# An antibody Fv against a Flavobacteriaceae HEPN domain protein

The site on this HEPN domain-containing protein from Flavobacteriaceae posed a problem of mixed charge. Its largely helical surface set lysines and an arginine near an aspartate, among glutamines and a few hydrophobic side chains. A binder had to accommodate both signs of charge and repay the cost of stripping water from polar groups.

Target sequence: MARKYLSQAKKELGKKEAFYIALEKALHNFLKAKLNIETSDISKEKITSLLEDRNIDAATINEFMEVLDDCDFARYTPTTNVMMQQEFDKAKQVITKIDKQL

The binder was an antibody Fv with a heavy chain (HC) and a light chain (LC). Numbering is sequential along each chain, and residues without an HC or LC label belong to the target.

Starting design: VH: QVQLQESGPGLVKPSQTLSLTCSFSGFSLSTSGVGVGWIRQPSGKGLEWLAHISSSDDKYYNPSLKSRLTISKDTSKNQVSLKITSVTAADTAVYFCARSLTLSLNLTDWGQGTLVTVSS VL: DIQMTQSTSSLSASVGDRVTITCRASQDDDIDVSWYQQKPGKAVKLLIYYDSHLQSGVPSRFSGSGSGTDYTLTISSLQQEDFATYFCLQDNGETATFGQGTKLEIK

Modelled complex:
Amino acid sequence: MARKYLSQAKKELGKKEAFYIALEKALHNFLKAKLNIETSDISKEKITSLLEDRNIDAATINEFMEVLDDCDFARYTPTTNVMMQQEFDKAKQVITKIDKQL
Amino acid sequence: QVQLQESGPGLVKPSQTLSLTCSFSGFSLSTSGVGVGWIRQPSGKGLEWLAHISSSDDKYYNPSLKSRLTISKDTSKNQVSLKITSVTAADTAVYFCARSLTLSLNLTDWGQGTLVTVSS
Amino acid sequence: DIQMTQSTSSLSASVGDRVTITCRASQDDDIDVSWYQQKPGKAVKLLIYYDSHLQSGVPSRFSGSGSGTDYTLTISSLQQEDFATYFCLQDNGETATFGQGTKLEIK
């Protein structure tokens, strides 16, 4: 269930700019679906607070925010295909953890 | 150069425990996201996934065999081990180990395999 | 448990043919599919990962497609060296299952 939000990011693997755009969009779509709140235009501090209010543990929130940070800074970072695959798998894990805790 | 090599007993008697070791070089299980899995193939048959262990020590097992399987790693020796208890003739197969670069089971590098025969 | 079915156990084709091998998952449980080539005396080779992505060093005549329950491996123009057995693997993040394999024979 949680992993289907990532279908577009999976298709864009290997295309750095398209992948991170799709990944960021997927994470916000997941939050919108699960929290019923649009999060693309609110601060990361507010997103953290929303997840804390749902009793998501701090380690899981930190992992999620790290993936969001990576999406913001992707254009400044040398990125290999393996690094994108590892980021994609990290995103799969963290949204699954959040989904189980909600 | 990534290389994996399986070692095992060759011949095991029924009801005994089969112990397998995967020794590898060219990568480390200290690297985040990397893992090693075990796959087997009976003669003339298809591939059967058995187990997987990640660098973070997350362990996954084939549900139909889970009660008989134990996977473990020794990161300092670059080794992953698999034990299969209470073996029967159905456990006769070539056993492979393979590396994944991510938590997904994209098995990028395989060993050549080692034959294990279960026979009285 | 998710089963992967490769209903064709053996397939004959000629050099230059377009070949398609299909796998079907018993359920759509957010799986990732990869494809492997096995030849006697050689290590098993990853061809396709994440349903459709070509592994580095694999010829571009190989492609993967599919979503949900139906997945395919396509060889656009079969070469002599493509004579092998092909397996799909599903991975749902907890467990994994291979298809039965398809042996590709040259006519």
């Amino acid at each position: 269930m949680a992993r289907k939000y990532l279908s577009q990011a999976k298709k864009e693997l290997g295309k750095k700019e398209a992948f991170y755009i799709a990944l960021e969009k997927a994470l916000h779509n997941f939050l919108k679906a699960k929290l019923n709140i649009e999060t693309s235009d609110i601060s990361k501090e507010k997103i953290t607070s929303l997840l804390e209010d749902r009793n998501i543990d701090a380690a899981t929130i930190n992992e999620f925010m790290e993936v969001l940070d990576d999406c913001d800074f992707a254009r400044y970072t040398p990125t290999t295909n393996v690094m994108m695959q590892q980021e994609f798998d990290k995103a799969k894990q963290v949204i699954t953890k959040i989904d189980k805790q909600l | 150069q990534v290389q994996l090599q399986e070692s095992g007993p060759g011949l095991v008697k029924p009801s005994q425990t089969l112990s397998l070791t995967c020794s590898f070089s060219g990568f480390s299980l200290s690297t985040s996201g990397v893992g090693v899995g075990w796959i087997r193939q009976p003669s003339g048959k298809g591939l059967e996934w058995l187990a997987h262990i990640s660098s973070s020590d997350d362990k996954y097992y084939n549900p139909s065999l889970k009660s008989r399987l134990t996977i473990s790693k020794d990161t300092s020796k670059n080794q992953v081990s698999l034990k299969i208890t209470s073996v029967t003739a159905a456990d006769t197969a070539v056993y492979f180990c393979a590396r994944s670069l991510t938590l997904s089971l994209n098995l990028t590098d395989w060993g050549q395999g080692t034959l294990v025969t279960v026979s009285s | 448990d998710i089963q992967m079915t490769q209903s064709t156990s053996s397939l004959s084709a000629s050099v230059g043919d377009r070949v398609t091998i299909t796998c079907r998952a018993s359920q759509d449980d957010d799986i990732d599919v990869s494809w492997y080539q096995q030849k006697p005396g050689k290590a098993v080779k990853l061809l396709i990962y994440y349903d459709s992505h070509l592994q580095s060093g694999v010829p571009s005549r190989f492609s993967g497609s599919g979503s949900g329950t139906d997945y395919t491996l396509t060889i656009s123009s079969l070469q002599q060296e493509d004579f092998a057995t092909y397996f799909c693997l599903q991975d749902n993040g907890e467990t994994a299952t291979f298809g039965q394999g398809t042996k590709l024979e040259i006519k």

Every structure here, and every gain, loss or tie, was a computational estimate rather than a measurement. In each round, a replacement was made in the incumbent, the best design up to that point, and judged against it.

## The LC face from Q85 to the target's N terminus

Round 1 tested LC Y49D, and its predicted effect was affinity-enhancing. The framework tyrosine had packed against Q85 and hydrogen-bonded to it, whereas aspartate kept only the hydrogen bond. Further away, LC D28 took over from LC D32 in a salt bridge with R3, the LC D30 backbone bonded to K92, and LC D32 came close to the like-charged D89. The HC S104 side chain lost its hydrogen bonds to D89 and K92.

The ring was evidently dispensable, and the gain may have come from this wider resettling. The variant became the incumbent.

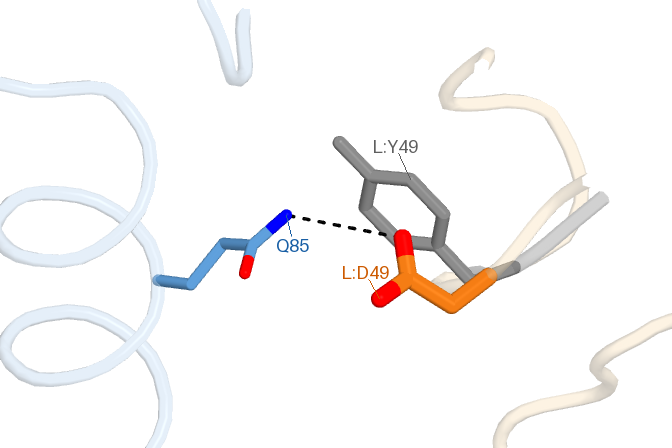
LC Y49D beside Q85, with the old side chain in gray, the new one in orange and target residues in blue. In every panel, a dashed line is a polar contact in that particular model; the text counts only contacts that most of the models share.

When round 2 introduced LC D30E, the model gave looser binding. In CDR-L1, the aspartate had hydrogen-bonded to the backbone of M1, A2 and R3, while its own backbone bonded to K92. Glutamate still reached M1 and R3 and added packing on R3, but lost the bonds to A2 and K92. Since the charge was unchanged, the extra methylene probably fitted poorly against the start of the target chain. LC D30 stayed.

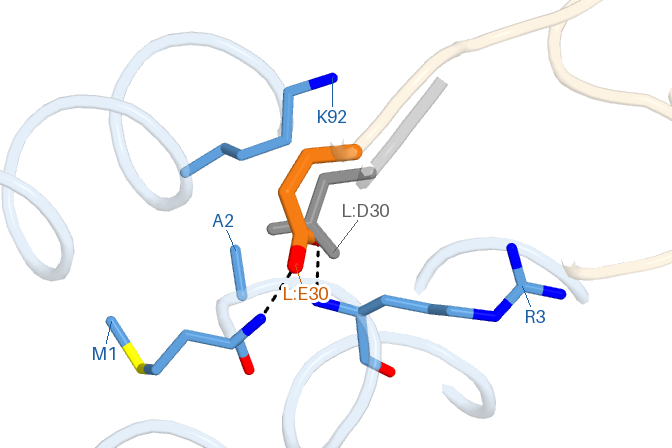
LC D30E with M1, A2, R3 and K92.

What LC Y50P did in round 3 was to lower predicted affinity sharply. This CDR-L2 tyrosine had lain against L13, Q85, F88 and D89 and hydrogen-bonded to D89, serving both the hydrophobic and the polar parts of the site. The proline variant could not be placed reliably on the target and was dropped. Proline offered neither a broad aromatic face nor a hydroxyl, and it may also have distorted the loop.

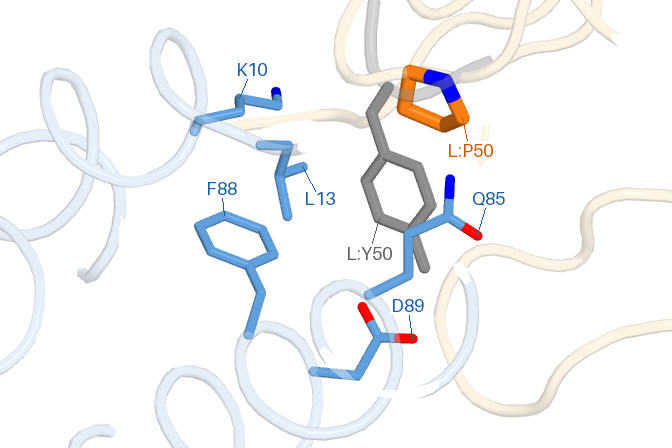
LC Y50P laid onto the incumbent's pose, with K10, L13, Q85, F88 and D89.

In round 4, the LC D30S change left the binder's computed affinity about the same. Serine gave up the aspartate's contacts with M1, A2 and R3 but kept the backbone hydrogen bond to K92. The bond from LC D49 to Q85 also disappeared. Alongside the glutamate result, this suggested that a short side chain and an undisturbed backbone mattered more at LC position 30 than charge did. The incumbent was retained.

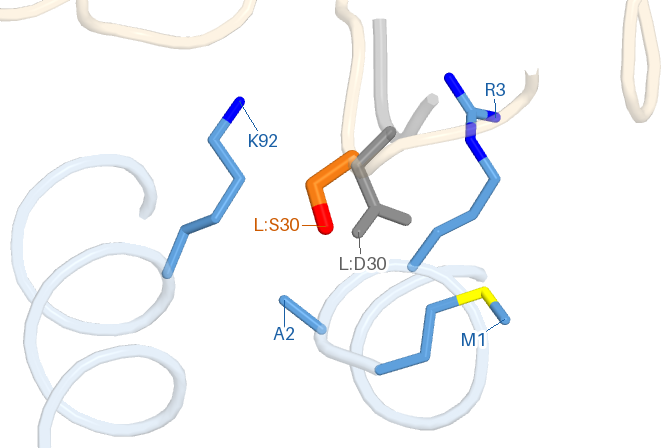
LC D30S with M1, A2, R3 and K92.

## CDR-H3 and the acids facing K10

Round 5's replacement, HC T102P, was predicted to be strongly affinity-reducing. The CDR-H3 threonine had rested on Q85 and Q86 and hydrogen-bonded to D89. With proline, no dependable pose emerged, and the variant was set aside. Losing the hydroxyl and backbone NH while restricting the backbone could have upset a loop whose neighbouring residues bonded to the target through their main chain.

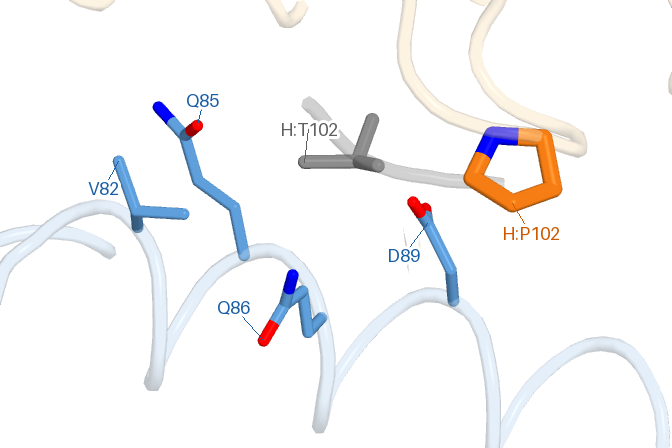
HC T102P laid onto the incumbent's pose, with V82, Q85, Q86 and D89.

With LC D51Y introduced in round 6, the expected binding was far looser. The CDR-L2 aspartate had packed against K10 and formed a salt bridge with it. The tyrosine variant's position on the target was uncertain, so its contacts could not be read. The likely costs were the loss of the lysine's charge partner and the addition of a bulky ring beside LC Y50. The aspartate was kept.

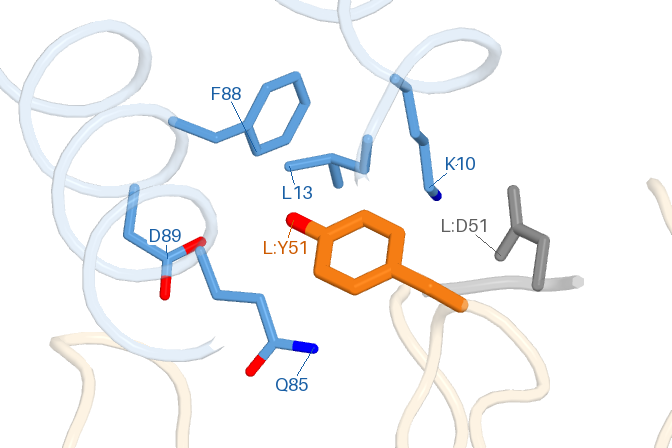
LC D51Y with K10, L13, Q85, F88 and D89.

HC L101Y, in round 7, lowered the modelled affinity by a wide margin. Leucine had made a hydrophobic contact with V82 while its backbone hydrogen-bonded to Q86. Tyrosine yielded no trustworthy complex and was not adopted. An aliphatic side chain suited the small valine surface, and a longer, rigid ring with a polar tip may not have fitted without displacing CDR-H3.

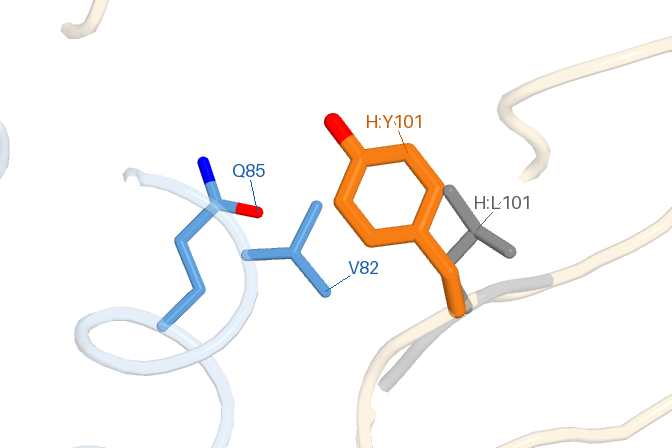
HC L101Y with V82 and Q85.

Within the binder, round 8's LC D32N change increased predicted affinity for the target. This CDR-L1 aspartate had formed salt bridges with K10 and K92, but it had also sat close to D89. Asparagine traded the bridges for a hydrogen bond to K10 and removed the encounter between like charges, while LC Y50 gained packing on K10.

Relief of repulsion apparently outweighed the lost ion pairs. An amide of nearly the same size could still engage the lysine without pressing a negative charge toward D89. LC N32 was carried forward.

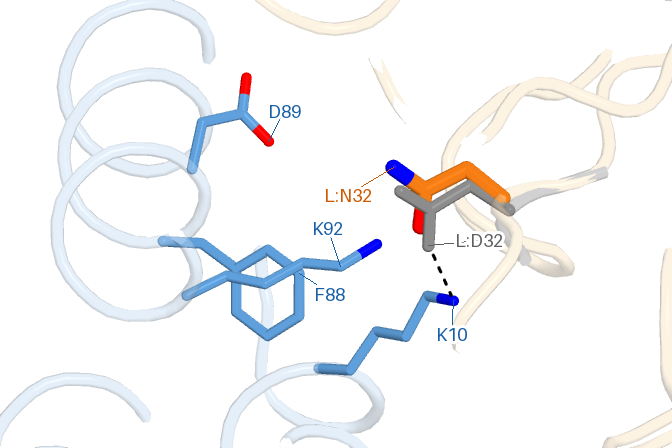
LC D32N with K10, F88, D89 and K92.

## The R3 and Q86 edges

For LC D28Q in round 9, the computed verdict was affinity-reducing. The CDR-L1 aspartate's salt bridge with R3 gave way to a backbone hydrogen bond to the same residue. Unlike LC D32, this acid had shown no conflict with a target carboxylate, so neutralizing it probably removed an attraction without relieving any repulsion. LC D28 remained.

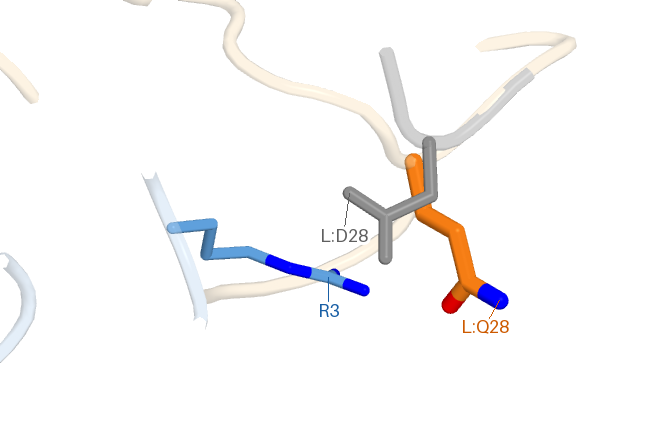
LC D28Q with R3.

Introducing HC G33D in round 10 led to looser binding in the model. The CDR-H1 glycine had only grazed Q86, whereas aspartate packed against it and formed a salt bridge with K90. These added contacts did not explain the decline. Desolvating the carboxylate or losing glycine's backbone freedom may have cost more than they returned. The incumbent kept its glycine.

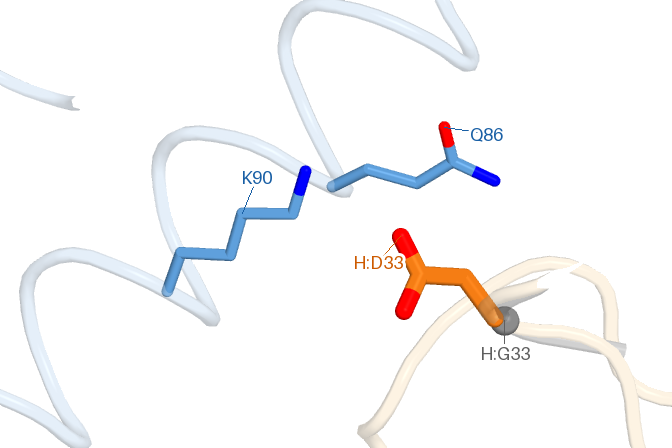
HC G33D with Q86 and K90.

Round 11 tried HC S32A, which kept predicted affinity essentially unchanged. Although this CDR-H1 serine had made a backbone hydrogen bond to Q86 in the starting design, by now it merely brushed that residue, and alanine did the same. The hydroxyl seemed to contribute little, and the replacement was not taken up.

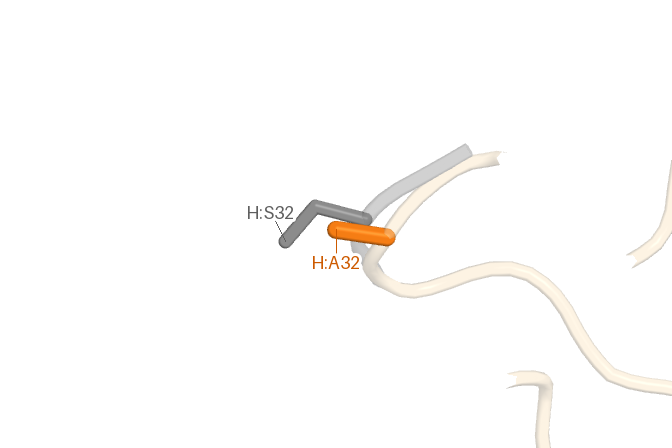
HC S32A, with no target residue near enough to be drawn.

## The surface around K10, Q86, D89 and K92

Round 12 returned to LC D51Y, now alongside LC N32, and the change greatly decreased the binder's computed affinity. Once again, the aspartate's packing and salt bridge with K10 were exchanged for a complex that could not be modelled with confidence. The same result in both backgrounds supported a need for a compact acid here, though tyrosine could not separate the effect of charge from that of size. The incumbent stood.

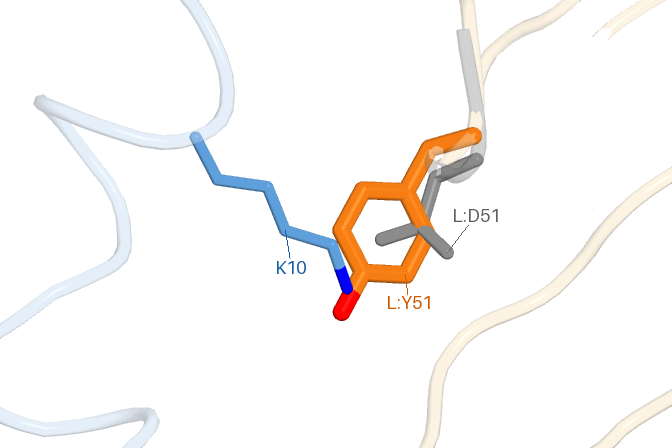
LC D51Y laid onto the incumbent's pose, with K10.

The prediction for round 13's LC G93L was an affinity-enhancing effect. The CDR-L3 glycine had made no consistent contact with the target, while leucine reached D89 and K92 and packed against both. Charged residues have methylene groups that can support a nonpolar neighbour, and leucine probably filled vacant space against them without adding another charge. This variant became the incumbent.

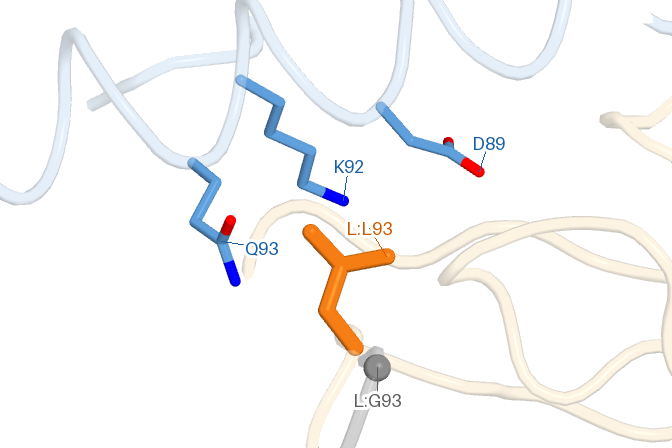
LC G93L with D89, K92 and Q93.

Once HC T102N was introduced in round 14, much looser binding was predicted. Threonine had again been packing on Q85 and Q86 and bonding to D89, but the asparagine variant had no convincing placement and was discarded. Asparagine could donate hydrogen bonds and retained a backbone NH, so polarity alone was apparently insufficient. Together with the proline result, this pointed to threonine's compact, branched shape as important for seating CDR-H3.

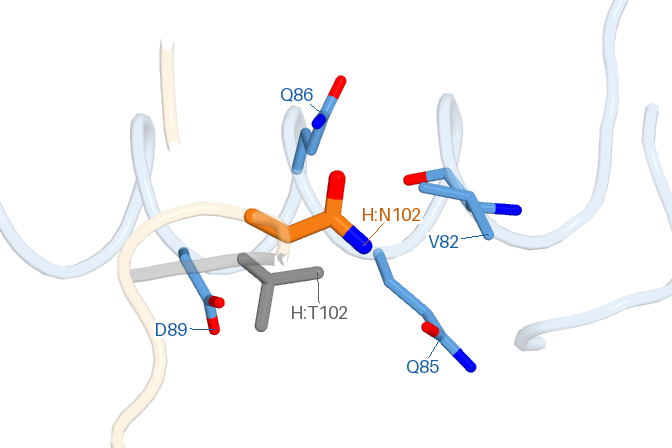
HC T102N laid onto the incumbent's pose, with V82, Q85, Q86 and D89.

In round 15, LC Y50K cut the expected affinity steeply. The tyrosine had by then been packing against K10, L13, Q85, F88 and D89, with a hydrogen bond to D89. Lysine might in principle have paired with that aspartate, but no reliable pose was found. Like proline, it lacked the broad ring that spanned this patch, and it would also have brought positive charge near K10. LC Y50 was retained.

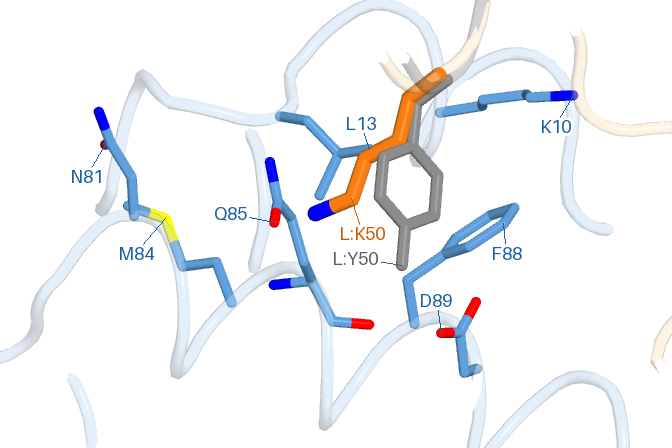
LC Y50K laid onto the incumbent's pose, with K10, L13, N81, M84, Q85, F88 and D89.

The HC S32T change in round 16 did not appreciably alter the binder's modelled affinity. Threonine, like serine, made only glancing contact with Q86. Neither adding a methyl group nor, earlier, removing the hydroxyl had mattered, as would be expected at the fringe of an interface. Serine stayed in place.

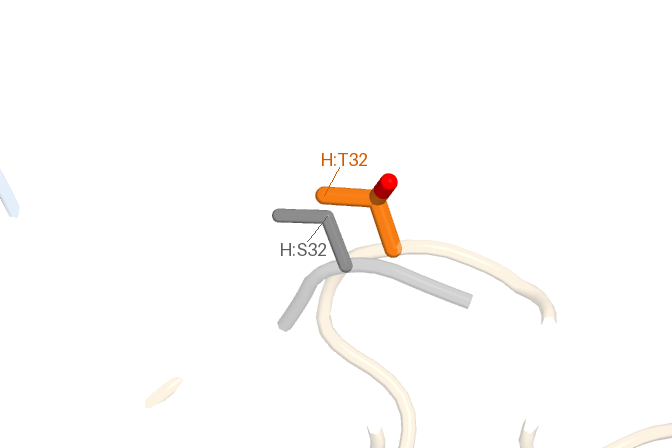
HC S32T, with no target residue close enough to be shown.

Round 17's HC S104Y was computed to be affinity-reducing. The CDR-H3 serine had hydrogen-bonded to D89 through both its side chain and its backbone, and tyrosine exchanged those bonds for packing on D89 and K92. HC T102 also lost its packing on Q86 and its bond to D89, and LC D30 no longer packed on A2. The ring may have crowded a surface already occupied by LC L93 and shifted nearby residues. The replacement was not kept.

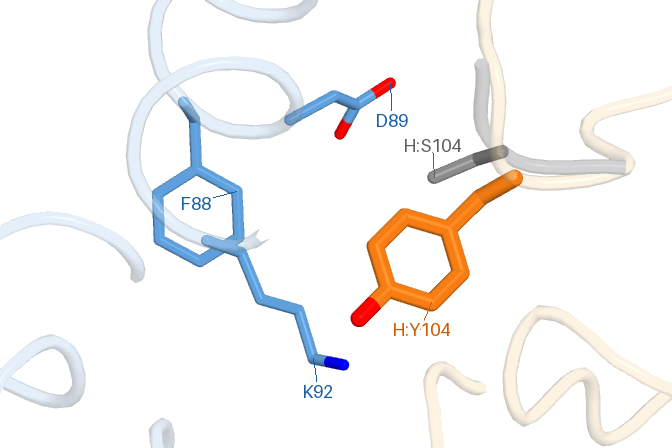
HC S104Y with F88, D89 and K92.

When round 18 introduced LC L93Y, the model gave tighter binding. Tyrosine preserved leucine's packing on D89 and K92 and added a hydrogen bond to D89, while LC D30 gained packing on K92. In exchange, HC T102 lost its packing on Q85 and its bond to D89, and HC S104 lost its backbone bond to D89.

Tyrosine's mix of packing surface and hydrogen bonding apparently more than covered those losses. It also suggested that the threonine's bond to D89 had not been essential in itself. LC Y93 was carried forward.

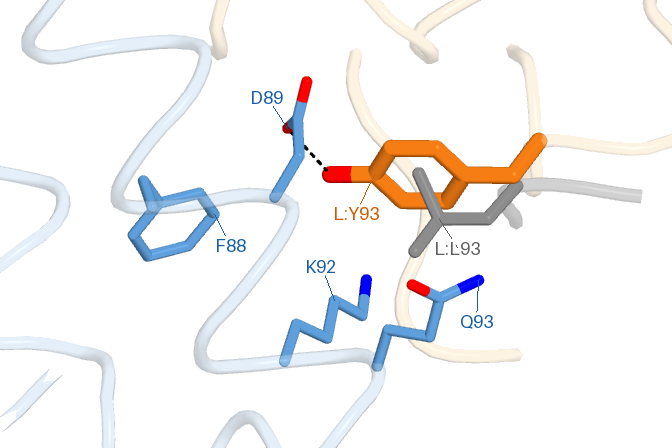
LC L93Y with F88, D89, K92 and Q93.

## The interface as a whole

The best design overall carried LC Y49D, LC D32N and LC G93Y, the last reached by way of leucine, with the HC unchanged. Its predicted binding was far better than that of the starting design, and its interface was modelled with confidence.

Final design: VH: QVQLQESGPGLVKPSQTLSLTCSFSGFSLSTSGVGVGWIRQPSGKGLEWLAHISSSDDKYYNPSLKSRLTISKDTSKNQVSLKITSVTAADTAVYFCARSLTLSLNLTDWGQGTLVTVSS VL: DIQMTQSTSSLSASVGDRVTITCRASQDDDINVSWYQQKPGKAVKLLIDYDSHLQSGVPSRFSGSGSGTDYTLTISSLQQEDFATYFCLQDNYETATFGQGTKLEIK

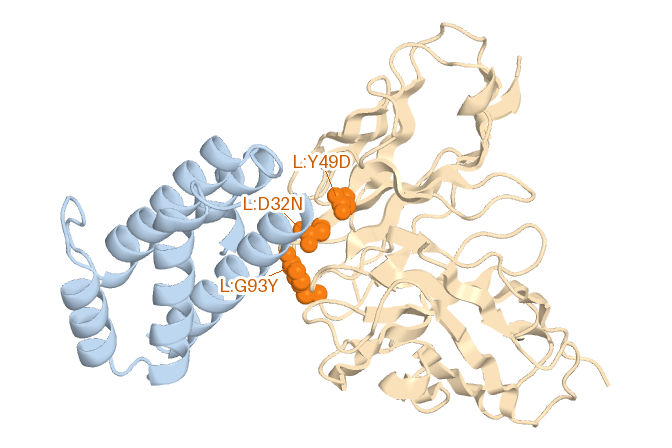
The whole final complex, with the target in pale blue, the binder in pale orange and side chains that differ from the start as orange spheres.

The predictions favored an interface built on LC Y50 across K10, L13, Q85, F88 and D89, on LC D51 paired with K10, and on HC L101 and HC T102 seated against V82 and Q86. These positions called for an aromatic ring, a short acid, an aliphatic side chain and a small branched one, respectively. Every replacement tried at them carried a large predicted penalty.

Around that core, the models preferred an acid at LC position 28 for R3 and aspartate over tyrosine at LC position 49 beside Q85. Near D89, they favored a neutral amide at LC position 32 and a side chain able to pack at LC position 93, with tyrosine the best tested. LC position 30 accepted aspartate or serine, and HC position 32 was indifferent among the small residues tried.

The predictions argued against negative charge close to D89, proline in place of the core contacts, a longer acid at LC position 30, aspartate at HC position 33, and bulky rings at HC positions 101 and 104 or LC position 51. They favored a salt bridge only where the acid also suited its surroundings.